# Refining an antibody Fv against the LytTR-type domain of RcoM 1

The target was the HTH LytTR-type domain of the heme-containing CO-sensing transcriptional regulator RcoM 1 from Paraburkholderia xenovorans.

Target sequence: IPVYRKNRVILLDLKDIVRFQGDGHYTTIVTRDDRYLSNLSLADLELRLDSSIYLRVHRSHIVSLQYAVELVKLDESVNLVMDDAEQTQVPVSRSRTAQLKELLGV

Starting Fv: VH: EVQLVQSGAEVKKPGSSVKVSCKASGGFEDGVVISWVRQAPGQGLEWMGGIVPDFGFTNYAQKFQGRVTITADESTSTAYMELSSLRSEDTAVYYCARGLYRDGYGIASWGQGTLVTVSS VL: NFMLTQPHSVSESPGKTVTISCTRSSGRIGRATVYWYQQRPGSAPTTVIYRGTNRASGVPDRFSGSIDSSSNSASLTISGLKTEDEADYYCQSSQWSKDILVFGGGTKLTVL

Computed backbone of the complex, before any changes:
Amino acid sequence: IPVYRKNRVILLDLKDIVRFQGDGHYTTIVTRDDRYLSNLSLADLELRLDSSIYLRVHRSHIVSLQYAVELVKLDESVNLVMDDAEQTQVPVSRSRTAQLKELLGV
Amino acid sequence: EVQLVQSGAEVKKPGSSVKVSCKASGGFEDGVVISWVRQAPGQGLEWMGGIVPDFGFTNYAQKFQGRVTITADESTSTAYMELSSLRSEDTAVYYCARGLYRDGYGIASWGQGTLVTVSS
Amino acid sequence: NFMLTQPHSVSESPGKTVTISCTRSSGRIGRATVYWYQQRPGSAPTTVIYRGTNRASGVPDRFSGSIDSSSNSASLTISGLKTEDEADYYCQSSQWSKDILVFGGGTKLTVL
């Protein structure tokens, strides 16, 4: 996955990427200890990524299933804890909860 | 070592605005974050917001949303913080601070600070 | 939306060791997110610890940072205290998901 800079393109290894977070204009690519800004949309990334490894769990989030730590039940929703620097809890939309559970084997 | 050099002290009246500059000697490196942090007399450090000049990407602390505007000019390697609708409690030293986006806004180096005094 | 709690002040004698705690109220305190800053009276802050455990350039070996996951806290330890270490110390952590930076309230270190 390319990360564009002034005079260079940084090629991130997909297996190092924990998750992607979009804010409508930019995507933050998060590894275990670092993060990067990208102009690629979550929709563009979803088309490029292997859906058996990376799952769009929310309109603002794509996660790596390899870095999923635990599911946390909330009132009527589920959050997924990711193995990044602060163990971020990522919201999972109701429409994606069943698919996520199937891919995680839970 | 990149030094951050800020504009000089200012005295302002309530209701006015202030714009503080911060020049990065040696330029903005790729992926830099310039943050603004203030400190009222005898008080702790308070993050106001920051900018990633490469993308023009800004984030502001909720307390300052709507009153603060942070910009950057890559051609001059200078960041700016403008705070509007000044009140006496905005009297503080305002620091610019440099880090990398990959470090989650963690600060590697600090400007010398700019005293802004708001008095009638 | 979290707070970092530090003791308001600590004091200790020259040559001794002091530890300043920094506890995060919600969400896990991650090592990579933690920084420590020293501010001497009348001066701008300087960075002493970055990414939880790494000393900034020029910082003596007697400064060290650590993370305790069980208490969700970071610590700054200063051994062999010198009078020049008398300063305010701030911890900092960020919330990457919201692109925000939070400071602890600061700890005044007095060397008696």

All structures and binding outcomes described here were computed, and none was measured.

## The heavy-chain loops around target residues 34–39

The first candidate combined H:F55S in CDR-H2 with H:Y101T in CDR-H3, and predicted affinity was far lower. (H: and L: mark the antibody's heavy and light chains, each numbered sequentially; target residues have no prefix.) H:F55 had rested against target Y26, L37, S38 and N39, while H:Y101 had covered T28, R35, Y36 and L37. With small polar side chains in their place, the Fv could not be reliably positioned. Lost aromatic packing was a likely cause, although neither mutation could be blamed individually.

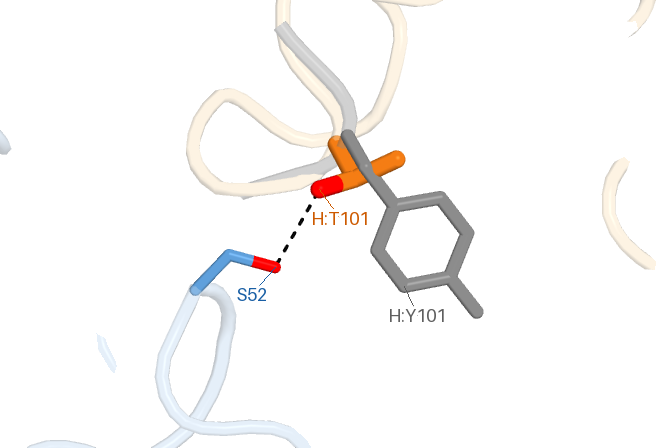
H:Y101T near target S52, with the old binder laid onto the new pose, the old side chain in gray, the new one in orange and the target in blue. These views use one predicted model apiece and draw its polar contacts as dashes; the description keeps to bonds found in a majority of the models.

With H:R102Y alone in CDR-H3, computed binding went down sharply. The arginine had lain against target D34, and the tyrosine variant had no dependable pose. Removing a positive charge beside an aspartate may have been costly in this background. The starting design remained the parent sequence, the best so far and the basis for the next candidate.

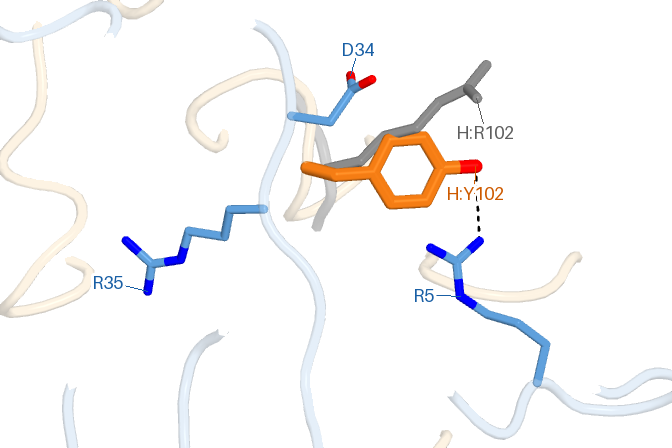
H:R102Y with target R5, D34 and R35.

A candidate carrying H:P53V and H:F57K in CDR-H2 and H:I107P in CDR-H3 came out slightly ahead in the prediction. H:K57 packed against target Y26 and L37 as the phenylalanine had, plausibly through the hydrocarbon part of its side chain. The other two positions made no steady contact before or after. Elsewhere, H:Y101 lost a hydrogen bond to R35 and L:W96 lost contact with A85, so the contacts did not explain the small gain. All three mutations entered the parent sequence.

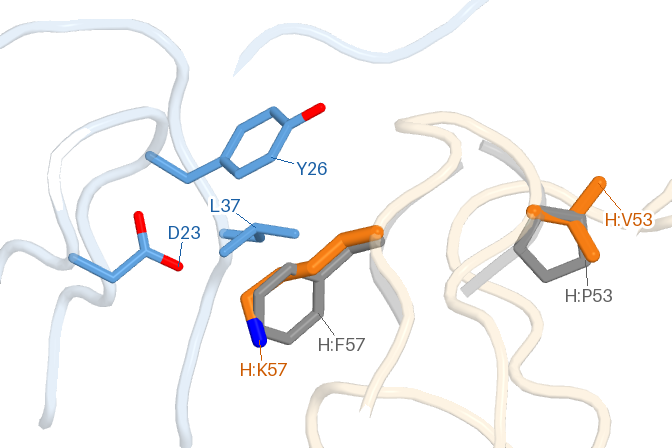
H:F57K and H:P53V with target D23, Y26 and L37.

H:Y101I was predicted to be severely damaging. The tyrosine had hydrogen-bonded to target T28 and spread across R35, Y36 and L37, whereas the isoleucine variant gave no trustworthy complex. Hydrophobicity alone seemed insufficient, perhaps because a short, branched side chain could not cover these strand residues as a flat ring did.

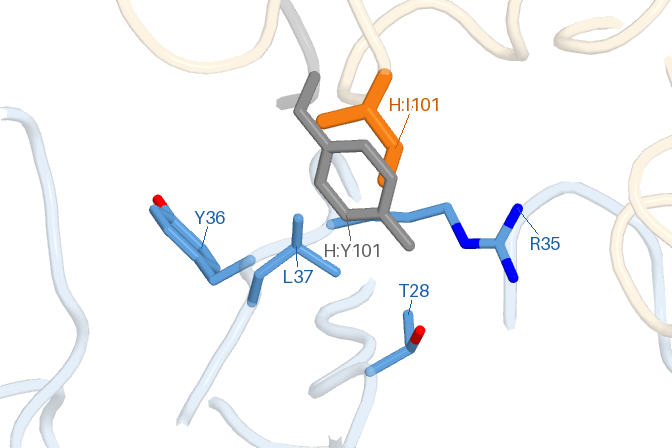
H:Y101I with target T28, R35, Y36 and L37.

Pairing H:F55L with H:Y105D in CDR-H3 gave a candidate expected to be a much weaker binder. H:F55 had sat against target Y26 and L37 through N39, while H:Y105 had only grazed R35. The new arrangement was too uncertain to interpret. Leucine may have been a poor substitute for the ring, or the added negative charge may have disturbed CDR-H3.

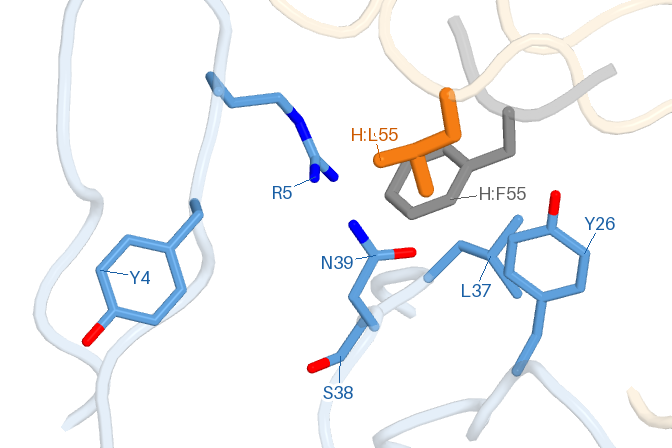
H:F55L with target Y4, R5, Y26, L37, S38 and N39.

H:Y101F was predicted to be tolerated, with about the same binding. Phenylalanine gave up the hydrogen bond to target T28 but kept the packing on T28, R35, Y36 and L37 and the backbone hydrogen bond to R35. Nearby, H:K57 gained contact with D23, and H:F55 lost S38 and N39. Set beside the threonine and isoleucine variants, this suggested that the ring mattered more than its hydroxyl. The parent sequence kept tyrosine.

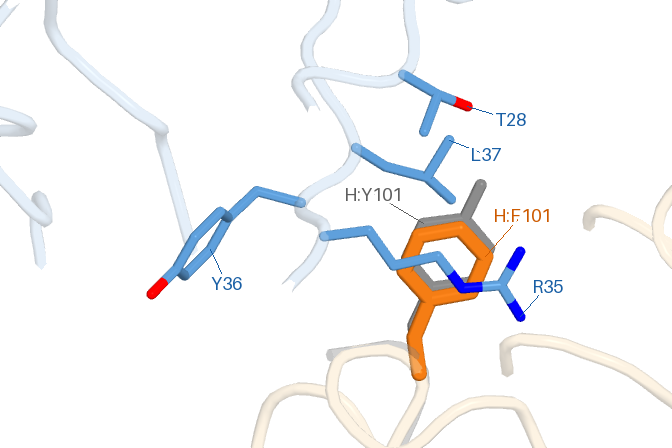
H:Y101F with target T28, R35, Y36 and L37.

H:V52I in CDR-H2 came out far behind in the prediction. Valine had touched target L37, and with isoleucine no convincing pose emerged. Since the mutation added only a methylene group, the space beside L37 may already have been full.

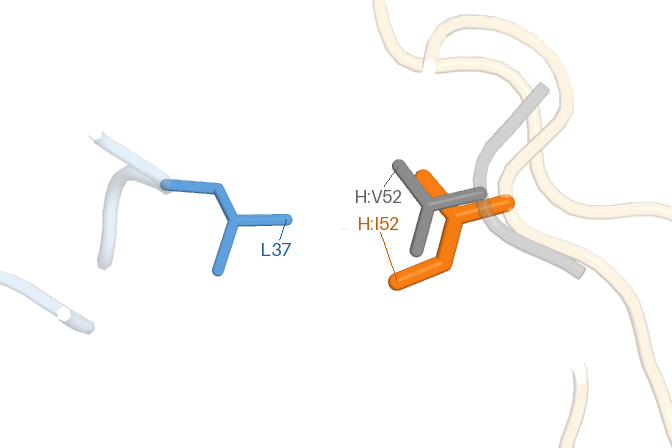
H:V52I with target L37.

When the reversion H:K57F was combined with H:D103G in CDR-H3 and L:A56P in CDR-L2, predicted affinity was much lower. H:K57 had lain on target Y26 and L37, H:D103 had sat near the like-charged D34, and L:A56 had made no lasting contact. The mutated Fv could not be placed with confidence. Phenylalanine had fitted at H:57 in the starting design, so glycine or proline may have altered a loop enough to outweigh any relief of charge repulsion. None of the three was kept.

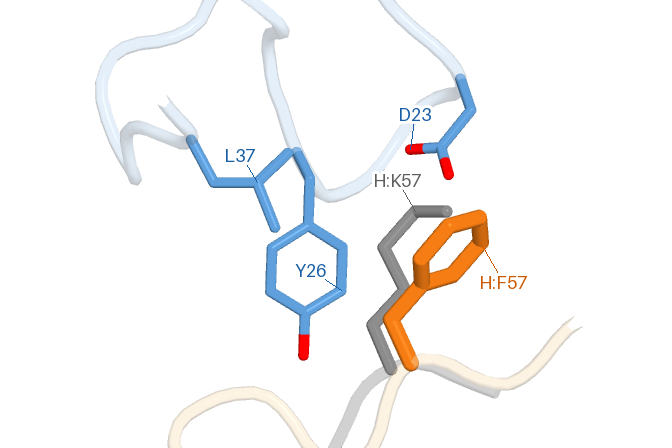
H:K57F with target D23, Y26 and L37.

## CDR-H3, the light chain and the target's acidic loops

With H:R102Q and H:G104W in CDR-H3 and L:G30M in CDR-L1, computed binding went down. In the parent sequence, H:R102 formed a salt bridge with target D34 and a main-chain hydrogen bond with R35; glutamine merely packed against D34 and Y36. Where the glycines had hardly reached the target, H:W104 now leaned on R35 and L:M30 on A85, E86 and Q87. New hydrogen bonds reached R5, K6 and D33, but H:V52 lost L37, and H:F55 lost S38 and its backbone bond to Y26. The added contacts apparently did not repay these losses, and the candidate was set aside.

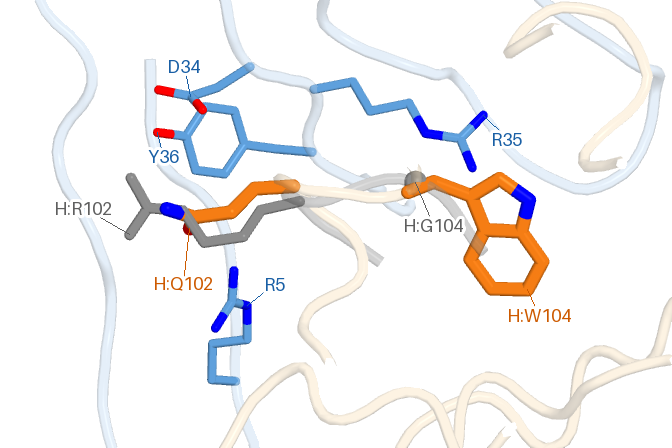
H:R102Q and H:G104W with target R5, D34, R35 and Y36.

The CDR-L3 pair L:Q95R and L:S97R was predicted to be highly damaging. L:Q95 had brushed target E86, and L:S97 had made a backbone hydrogen bond to Q21. The double mutant found no well-defined binding mode. Although arginine could in principle complement E86, two long, charged side chains may have crowded this loop.

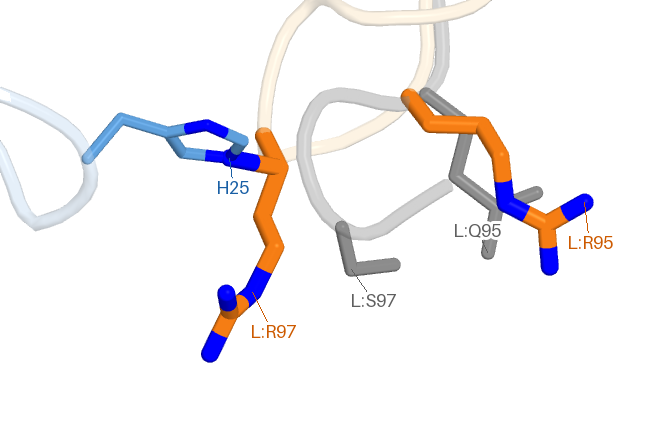
L:S97R and L:Q95R near target H25, with the old binder laid onto the new pose.

H:R102Y, this time with L:R28V in CDR-L1, came out about level in the prediction. Tyrosine traded the salt bridge to target D34 and the main-chain bond to R35 for packing on R35, Y36 and L37, while L:V28 kept the arginine's contacts with E86 and Q87. H:Y101 lost T28 and Y36, and H:D30 gained hydrogen bonds to N7. A positive charge at H:102 therefore seemed dispensable in some settings. The contrast with H:R102Y alone could have come from L:R28V or from the three mutations adopted in between. The parent sequence stayed unchanged.

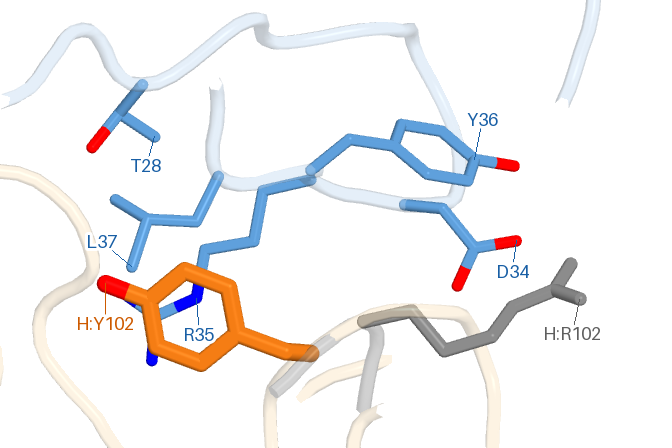
H:R102Y with target T28, D34, R35, Y36 and L37.

## Heavy-chain positions flanking the aromatic contacts

The candidate with H:K57W and H:G104E was expected to be a far weaker binder. The lysine had packed on target Y26 and L37, and the glycine had skimmed R35. No reliable structure showed whether glutamate could pair with that arginine. Tryptophan may have been too bulky where lysine and phenylalanine had fitted, or H:104 may have needed glycine's flexibility.

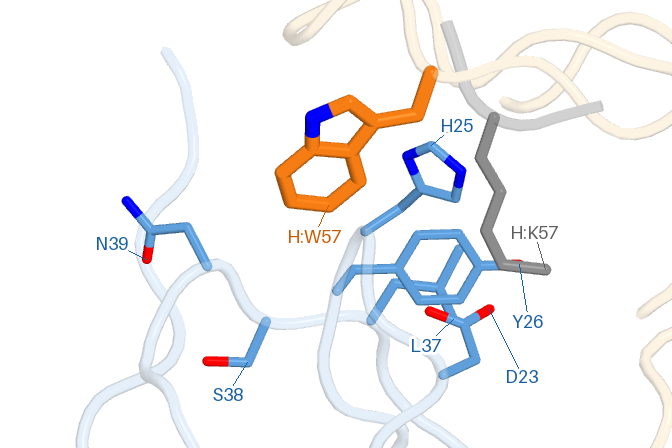
H:K57W with target D23, H25, Y26, L37, S38 and N39.

With H:G31D in CDR-H1 and H:Y105W in CDR-H3, predicted affinity was far higher. Glycine had scarcely touched target R5, whereas aspartate packed against it and formed salt bridges with R5 and R8. H:F55 also gained contact with R5. H:W105, like the tyrosine before it, only grazed R35. Charge pairing with the target's basic loop was thus the likelier explanation, although neither mutation was tested alone. Both joined the parent sequence.

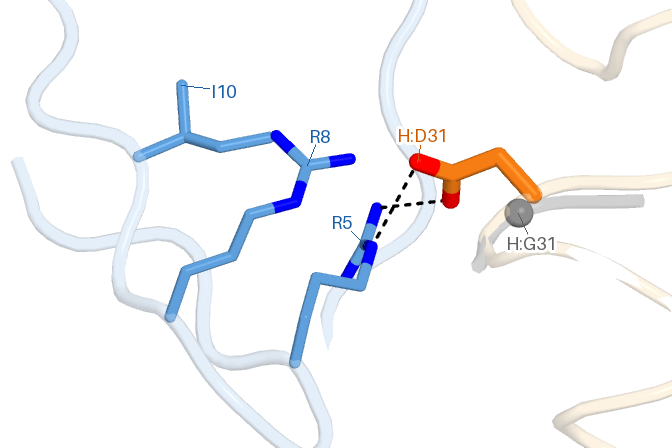
H:G31D with target R5, R8 and I10.

H:L100P in CDR-H3 was predicted to be advantageous and was carried forward. Neither leucine nor proline touched the target steadily, so contacts offered no explanation. Proline restricts the backbone and may have helped hold the neighbouring H:Y101 and H:R102 in their binding arrangement.

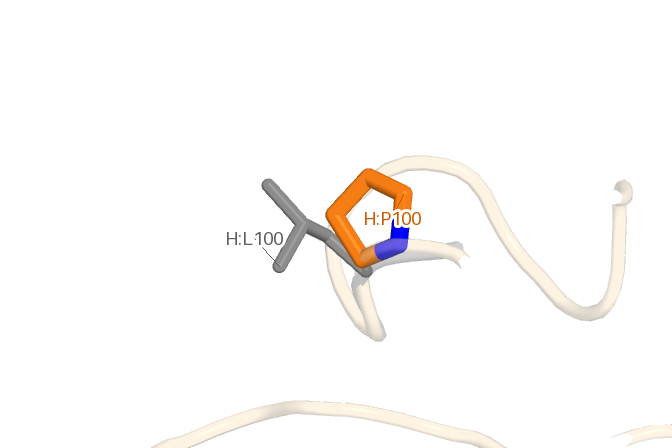
H:L100P, with no target residue close enough to be drawn.

## The interface as a whole

That last candidate was the best overall, carrying H:G31D, H:P53V, H:F57K, H:L100P, H:Y105W and H:I107P with an unchanged light chain. It was expected to be a far stronger binder than the starting design, though its interface was modelled with only moderate confidence.

Final Fv: VH: EVQLVQSGAEVKKPGSSVKVSCKASGGFEDDVVISWVRQAPGQGLEWMGGIVVDFGKTNYAQKFQGRVTITADESTSTAYMELSSLRSEDTAVYYCARGPYRDGWGPASWGQGTLVTVSS VL: NFMLTQPHSVSESPGKTVTISCTRSSGRIGRATVYWYQQRPGSAPTTVIYRGTNRASGVPDRFSGSIDSSSNSASLTISGLKTEDEADYYCQSSQWSKDILVFGGGTKLTVL

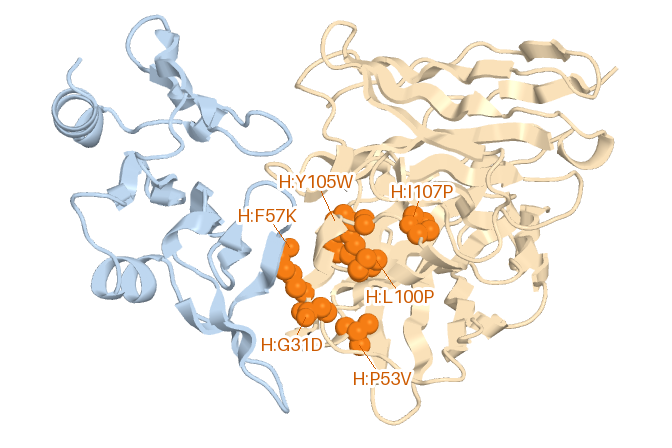
The whole final complex, with the target in pale blue, the binder in pale orange and the side chains that differ from the start as orange spheres.

The predictions favored a snug cluster around target L37: an aromatic ring at H:101, either tyrosine or phenylalanine, valine at H:52, and probably phenylalanine at H:55. At H:57, lysine supplied packing and, in the final model, a salt bridge to D23.

Around that cluster, they favored complementary charges. Aspartates at H:30 and H:31 faced target R5 and R8, L:D99 paired with R35, and L:R24, L:R31 and L:R51 paired with E86, D33 and D34, respectively. L:W96 added packing across V30 and D33 through R35. Of these positions only H:31 was varied, so the case for the others rested on modelled contacts. Proline was favored just outside the interface at H:100, and arginine was the safest choice at H:102.

The predictions argued against a non-aromatic residue at H:101 and extra bulk at H:52. Less certainly, because the mutations came in combination, they also disfavored shrinking H:F55, replacing H:G104 with a large or acidic residue, tryptophan at H:57, and arginines at L:95 and L:97.